The binder covered a patch of β-strands and neighbouring loops on a SAWADEE domain-containing protein from Kalanchoe fedtschenkoi, where hydrophobic side chains lie among polar and charged ones. Every structure and outcome here was computed, with no measurement of binding behind it.

Target sequence: MHAEFFPAMEMDHQDRNNTSPNEWAKLSTVPKVRPANKPLDGSKKGKDDEADLSKVEFEARSSKDGAWYDVDRILSHRSLPSGEVEVHVRFLGFGADEDEWVNLASSVRERSVPIEPYDCHLVNVGDILLCYQEKRDQAIYYDVRVLEIERRTHDMRGCRCLFSVQKEYDKSEEKVWLRRLCWCRKSPGH

Starting binder, a 66-residue minibinder with three helices: MTIEEYLEYVEEFKESVERGDMEPDPKDYNRLYLFLLWASEEAKDPELKKFFEEQIEKLYKFMQSQ

Computed backbone of the complex, before any changes:
């Protein structure tokens, strides 16, 4: 596997002005870019490939681990007898040996975007979000469901609310700060 | 993106190709592929469906030449 290392896991930005909701909704059409997945230990080559993640429009869910990865290229497509459509995906930072056929409707979507601290109040219990999860030898993004929110006054460090989340893939739970959460985007054509 | 917004984008793409003004930007390839595929799947008119499938084939051949 050949993926970008991304040491900047903190997406909290100083720009936390609480502007009117309508104004920020319009600005959300130019979202900040979330970090890329972290490669497995020992597999990363730090060559000439500082990817410009602002150019990456789509992410796809791997059947191997249930995590979302950046799409480099849609290679081809096929229709199944059921009428479902699959696309053959090259993942950004991975070789052809990691290509997968994935379901277009459920497993391909526009790239998730970080939740800004000033939008913390828009997160509700029951929401499905994308959560960055760091394991010892990799950093990956999973869909999570928000189970509980402890609302707290923000400070100079940013959003201080604590979100209890459950990973959809294996039902494991943890408490995270907003900086680990991203808005899930819709599949193409929805 | 609504189907109306999508169709406008496809028309702009077609006009650009017909003028010879530009080749698809590689960063747009995935977006174009997926939207053409979605349009093909939604089309009820066989001629329209064939049109979208032809555009996917053109896009694929263009990207192969890169």
């Amino acid at each position: 596997m050949h993926a970008e290392f991304f040491p900047a896991m903190e997406m909290d930005h100083q720009d936390r002005n609480n502007t009117s909701p309508n104004e920020w909704a319009k600005l959300s059409t130019v979202p900040k870019v979330r970090p890329a997945n972290k490669p497995l230990d020992g597999s990363k080559k730090g060559k000439d490939d500082e990817a410009d993640l602002s150019k990456v429009e789509f992410e796809a869910r791997s059947s191997k681990d249930g995590a979302w990865y950046d799409v480099d290229r849609i290679l081809s497509h096929r229709s199944l007898p059921s009428g479902e459509v699959e696309v053959h995906v090259r993942f950004l930072g991975f070789g052809a040996d990691e290509d997968e056929w994935v379901n277009l409707a459920s497993s391909v979507r526009e790239r998730s975007v970080p939740i800004e601290p000033y939008d913390c109040h828009l997160v509700n219990v029951g929401d499905i979000l994308l959560c960055y999860q760091e394991k010892r030898d990799q950093a990956i993004y999973y869909d999570v469901r928000v189970l509980e929110i402890e609302r707290r006054t923000h400070d100079m460090r940013g959003c201080r609310c604590l979100f209890s989340v459950q990973k959809e893939y294996d039902k494991s739970e943890e408490k995270v700060w907003l900086r680990r959460l991203c808005w899930c985007r819709k599949s193409p054509g929805h | 993106m609504t189907i109306e917004e999508y169709l406008e984008y496809v028309e702009e793409f077609k006009e650009s190709v017909e003028r010879g003004d530009m080749e698809p930007d590689p960063k747009d390839y995935n977006r174009l592929y997926l939207f053409l595929l979605w349009a093909s799947e939604e089309a009820k008119d066989p001629e329209l469906k064939k049109f979208f499938e032809e555009q996917i084939e053109k896009l694929y051949k263009f990207m192969q030449s890169q």

At the outset, the binder's second helix lay across the target's Phe58, Ile74, His77 and Val108. Each round was compared with the working design, the best one up to that point.

Round 1 changed the binder's Glu42 to Gln, and predicted affinity was higher. The glutamate, on the second helix, had no lasting target contact, whereas glutamine rested against the target's Pro188 and Gly189. A neutral amide may suit that uncharged loop better. The binder's Leu37 and Glu41 lost contacts, but the swap was kept.

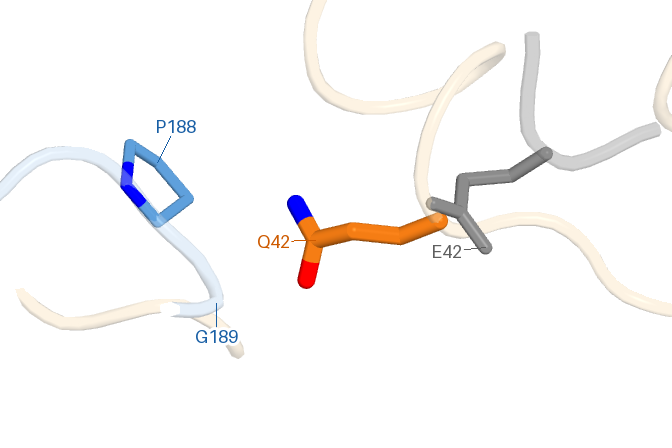
Glu42 to Gln beside the target's Pro188 and Gly189, with the old side chain gray, the new one orange and target residues blue. Only one of the repeated predictions is pictured each time, with dashes for its possible hydrogen bonds; some don't hold up in repeat predictions, and the text doesn't count them.

Round 2 swapped Ile3 to Leu in the binder's first helix and left predicted binding essentially unchanged. Neither of these similar side chains engaged the target steadily, and the working design stood.

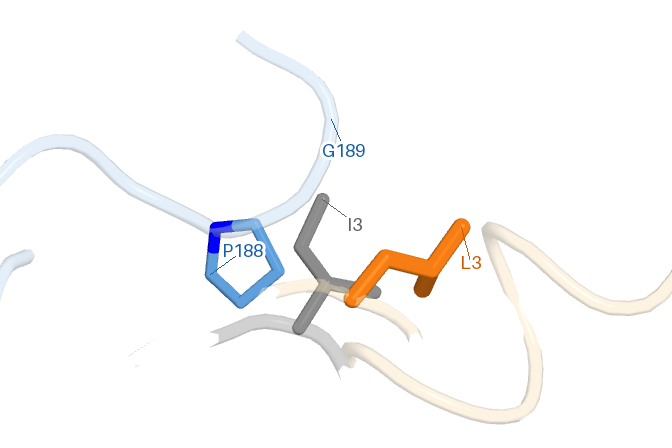
Ile3 to Leu, with the target's Pro188 and Gly189.

In round 3, the binder's Met1 to Pro and Phe35 to Leu were together predicted to boost binding. Methionine had made no stable contact, and phenylalanine had leaned on the target's Phe58. In a new binding orientation, both replacements met the target's Leu53, a natural partner for aliphatic side chains. Their contributions could not be separated, and both entered the working design.

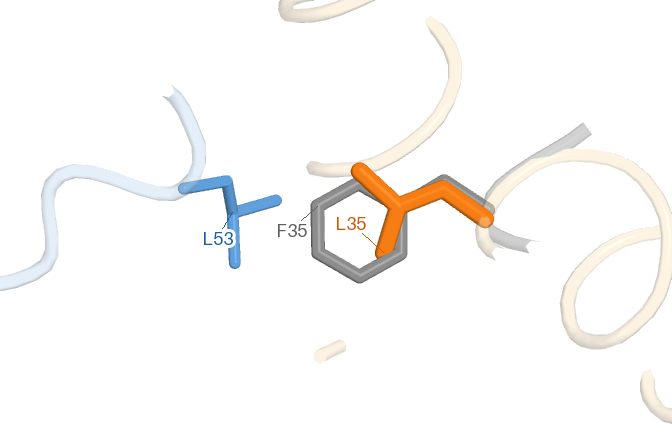
Phe35 to Leu near the target's Leu53, with the old binder overlaid on the new pose.

Round 4 took the binder's Arg31 to Ile, and predicted affinity was far lower. From the second helix, arginine had hydrogen-bonded to the backbone of the target's Ser54 and Val56. Isoleucine still touched both as the binder shifted, but its side chain cannot donate hydrogen bonds, which probably explained the loss. Arginine stayed.

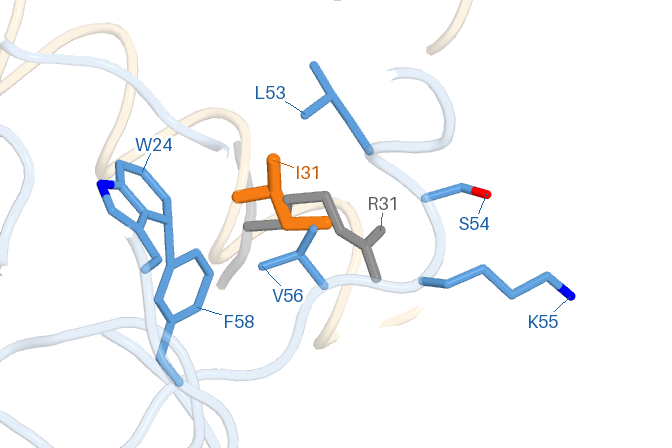
Arg31 to Ile near the target's Leu53, Ser54, Val56 and Phe58, with the old binder overlaid on the new pose.

Round 5 paired Tyr33 to Phe with Gln66 to Leu, giving a binder predicted to bind much more weakly. Tyrosine, on the second helix, had lain against the target's Ile74, Ser76 and His77, hydrogen-bonding to both the backbone and side chain of His77. Phenylalanine lost those bonds and the Ser76 contact. The binder's terminal position 66 stayed clear of the target, so the missing hydroxyl was the likelier cause. Both swaps were dropped.

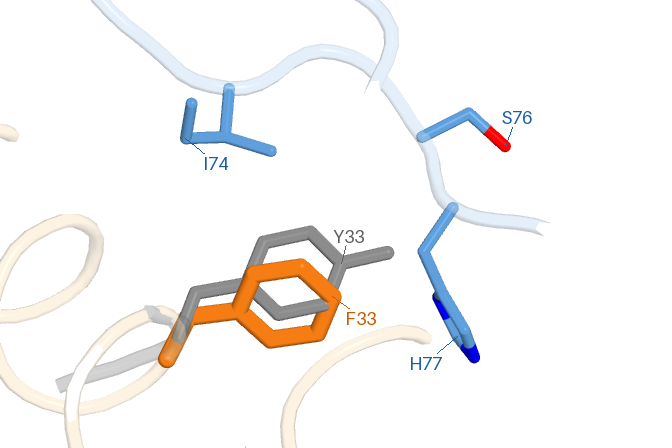
Tyr33 to Phe against the target's Ile74, Ser76 and His77.

Round 6 tried the binder's Tyr33 to Gln alone, which was expected to hurt greatly. The binder shifted, and glutamine only grazed the target's Ile74, making none of the bonds to His77. Polarity without the ring's bulk and reach seemed insufficient, so tyrosine remained.

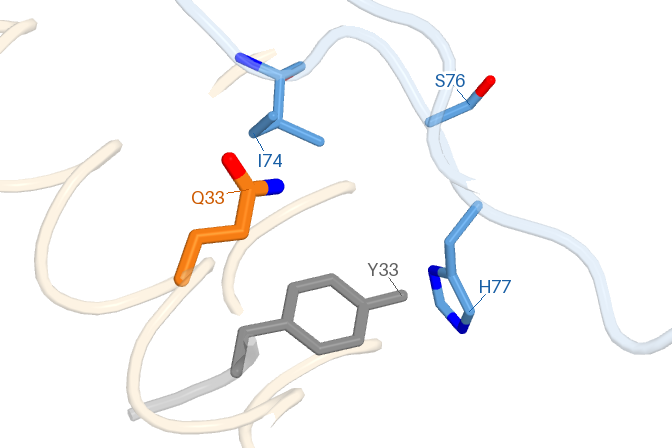
Tyr33 to Gln beside the target's Ile74, Ser76 and His77.

With the binder's Trp38 to Tyr in round 7, predicted affinity was lower. Tryptophan, on the second helix, had nestled among the target's Phe58, Leu104, Val108 and Arg109. Tyrosine instead met the target's Gly189 in a different pose, perhaps because its hydroxyl suited that largely hydrophobic patch poorly. The swap was discarded.

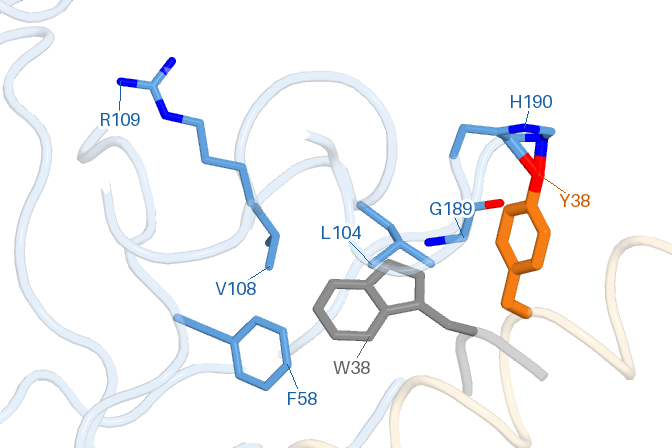
Trp38 to Tyr, with the target's Phe58, Leu104, Val108, Arg109, Gly189 and His190.

Round 8 combined the binder's Phe13 to Ile and Gln64 to Asn, with little effect on predicted binding. Position 13, in the first helix, lost its contact with the target's Trp24. Position 64, in the third, went from brushing the target's Leu75 to brushing its Arg73. The contacts did not explain why the altered pose fared as well, and neither swap was adopted.

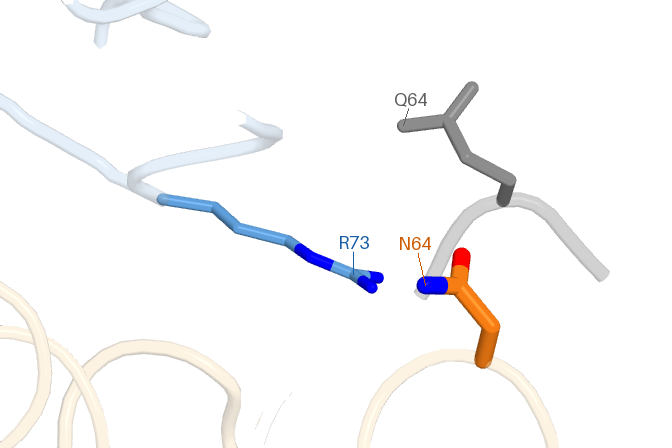
Gln64 to Asn near the target's Arg73, with the old binder overlaid on the new pose.

Round 9 changed Ile56 to Asp in the binder's third helix and was predicted to diminish binding sharply. Both side chains only skimmed the target's His77, so direct contacts offered little explanation. A charge may have disturbed the packing of the binder's own helices, and the pose did change. Isoleucine was retained.

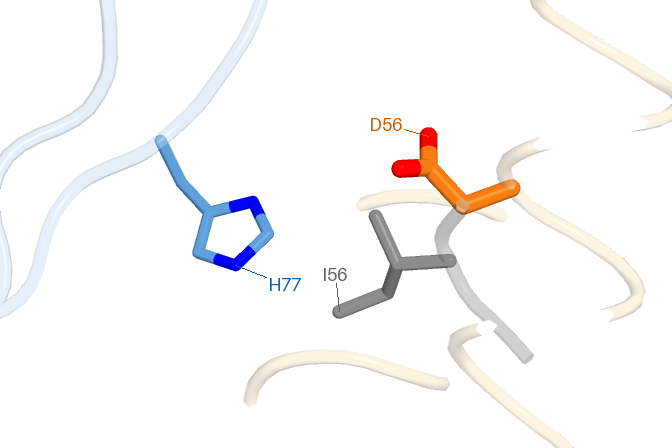
Ile56 to Asp near the target's His77, with the old binder overlaid on the new pose.

In round 10, the binder's Glu18 to Arg and Leu35 to Met left predicted affinity much lower. Glutamate, on the first helix, had been just within reach of the target's Ala25 and Lys26, while leucine had sat against its Leu53. Neither replacement held a contact in the new pose. Charge reversal near a lysine or lost hydrophobic packing could have been responsible, and both swaps were set aside.

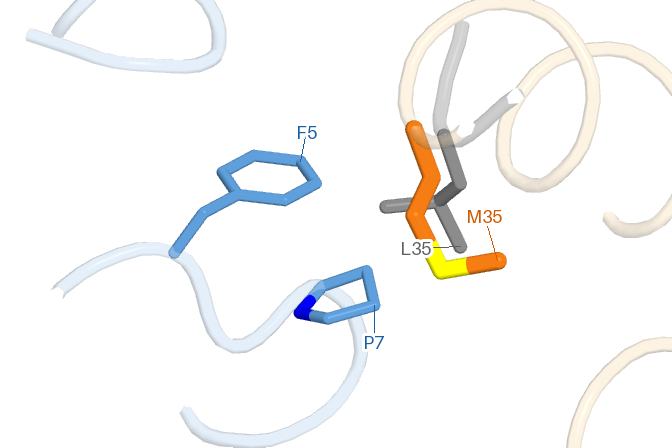
Leu35 to Met, with the target's Phe5 and Pro7 and the old binder overlaid on the new pose.

Round 11 brought the binder's Gln42 to Tyr and Tyr60 to Gly, a pair expected to hurt badly. The binder reoriented, and position 42 traded the target's Pro188 for glancing contact with Gly189 and His190. Glycine lost tyrosine's contact with the target's Ser76 and may also have loosened the binder's third helix. Neither was carried forward.

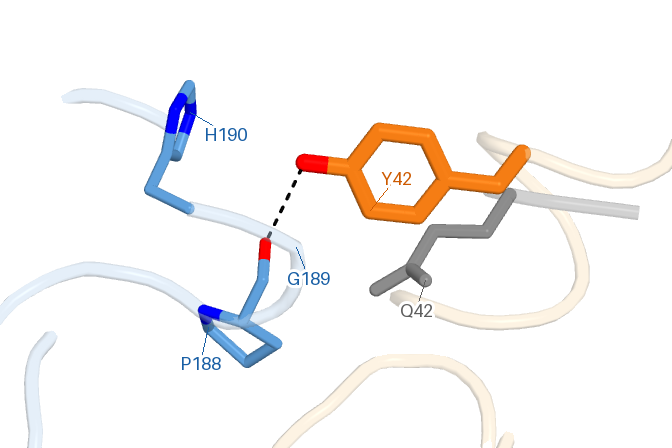
Gln42 to Tyr beside the target's Pro188, Gly189 and His190.

Round 12, the binder's Ile3 to Ala with Ala39 to Gly, left predicted affinity about level. Neither position held a target contact before or after. A shift in pose lost some contacts elsewhere, including that of the binder's Pro1, and gained others, perhaps evening out. The working design was unchanged.

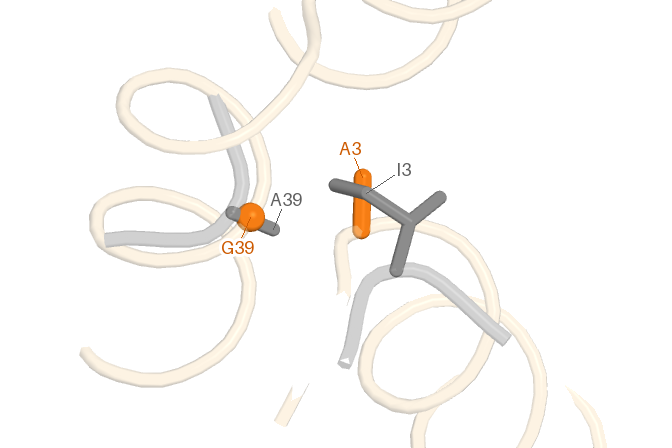
Ile3 to Ala and Ala39 to Gly, with the old binder overlaid on the new pose and no target residue close enough to draw.

After Pro1 to Met and Glu4 to Lys in round 13, the binder was predicted to bind more weakly. Methionine lacked proline's contact with the target's Leu53, and lysine lost glutamate's faint touch on the target's Arg34. Like-charge repulsion may have contributed, though neither swap was isolated. Both were rejected.

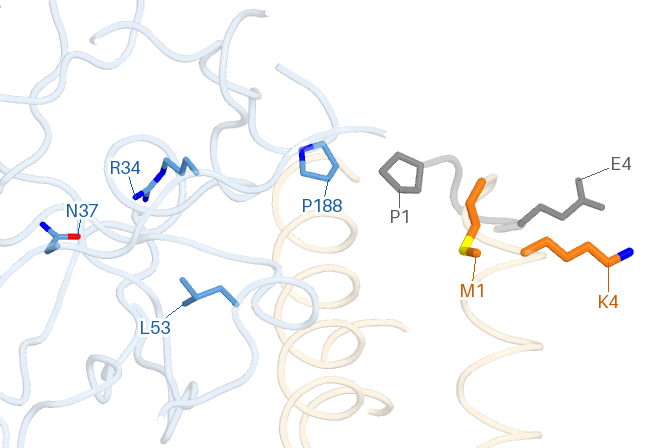
Pro1 to Met and Glu4 to Lys, with the target's Arg34, Asn37, Leu53 and Pro188.

Round 14 joined the binder's Phe13 to Tyr with Tyr33 to His, and predicted affinity was far lower. In a changed pose, position 13 left the target's Trp24. Histidine kept tyrosine's neighbours and a hydrogen bond to the target's His77, but missed that residue's backbone. Since losing the Trp24 contact had been tolerated in round 8, the shorter reach of histidine was the stronger suspect. Neither swap was kept.

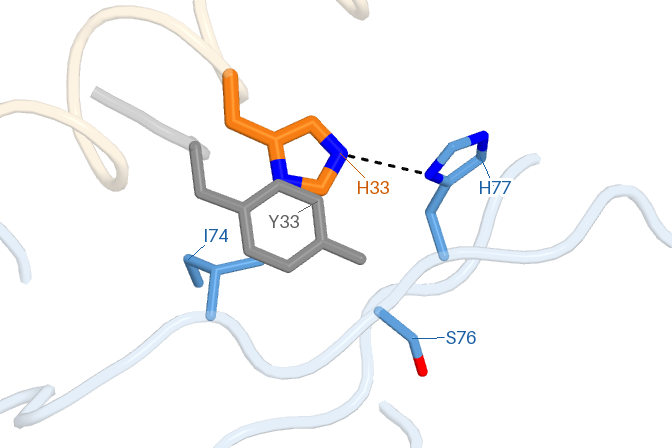
Tyr33 to His against the target's Ile74, Ser76 and His77.

Round 15 made the binder's Trp38 to Met and Leu59 to Ala, which together were expected to help. Methionine gave up the target's Arg109 but, unlike tyrosine earlier, stayed on Phe58, Leu104 and Val108, perhaps because a flexible nonpolar chain could mould to them. Position 59, in the third helix, had no steady target contact either way. As the pose shifted, the binder's Arg31 gained a salt bridge to the target's Glu57. Both swaps were kept, with the credit unresolved.

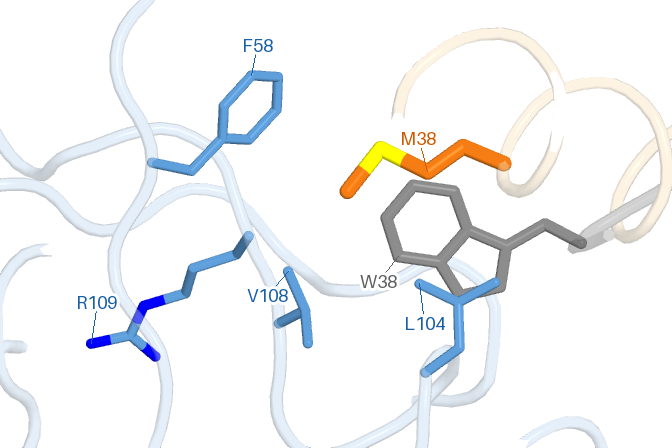
Trp38 to Met among the target's Phe58, Leu104, Val108 and Arg109.

That design was the best overall, with a confidently modelled interface and a predicted affinity far above the starting binder's. It carried Met1 to Pro, Phe35 to Leu, Trp38 to Met, Glu42 to Gln and Leu59 to Ala.

Final binder: PTIEEYLEYVEEFKESVERGDMEPDPKDYNRLYLLLLMASEQAKDPELKKFFEEQIEKAYKFMQSQ

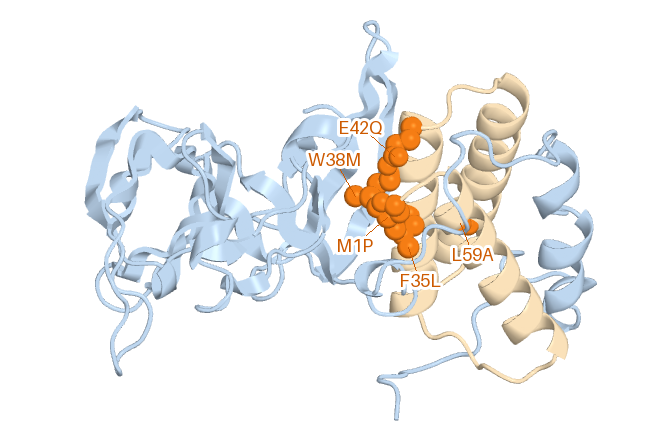
The final complex, with the target pale blue, the binder pale orange and side chains that differ from the start as orange spheres.

For this target, the predictions favored an interface centred on the binder's second helix, with polar anchors beside hydrophobic packing. They preferred tyrosine at binder position 33, bonding to the target's His77, and arginine at 31, reaching the backbone of the target's Ser54 and Val56 and the charge of Glu57. The binder's Leu34, Leu35 and Met38 supplied nonpolar cover for the target's Leu53, Phe58, Ile74, Leu104 and Val108, although Leu34 was never varied and Leu35 and Met38 arrived in paired swaps. At the edges, the models favored neutral glutamine at binder position 42 beside the target's Pro188 and, less certainly, proline at 1. They argued against isoleucine at binder position 31, replacing the tyrosine at 33, tyrosine at 38, and aspartate at 56, even though that position hardly met the target.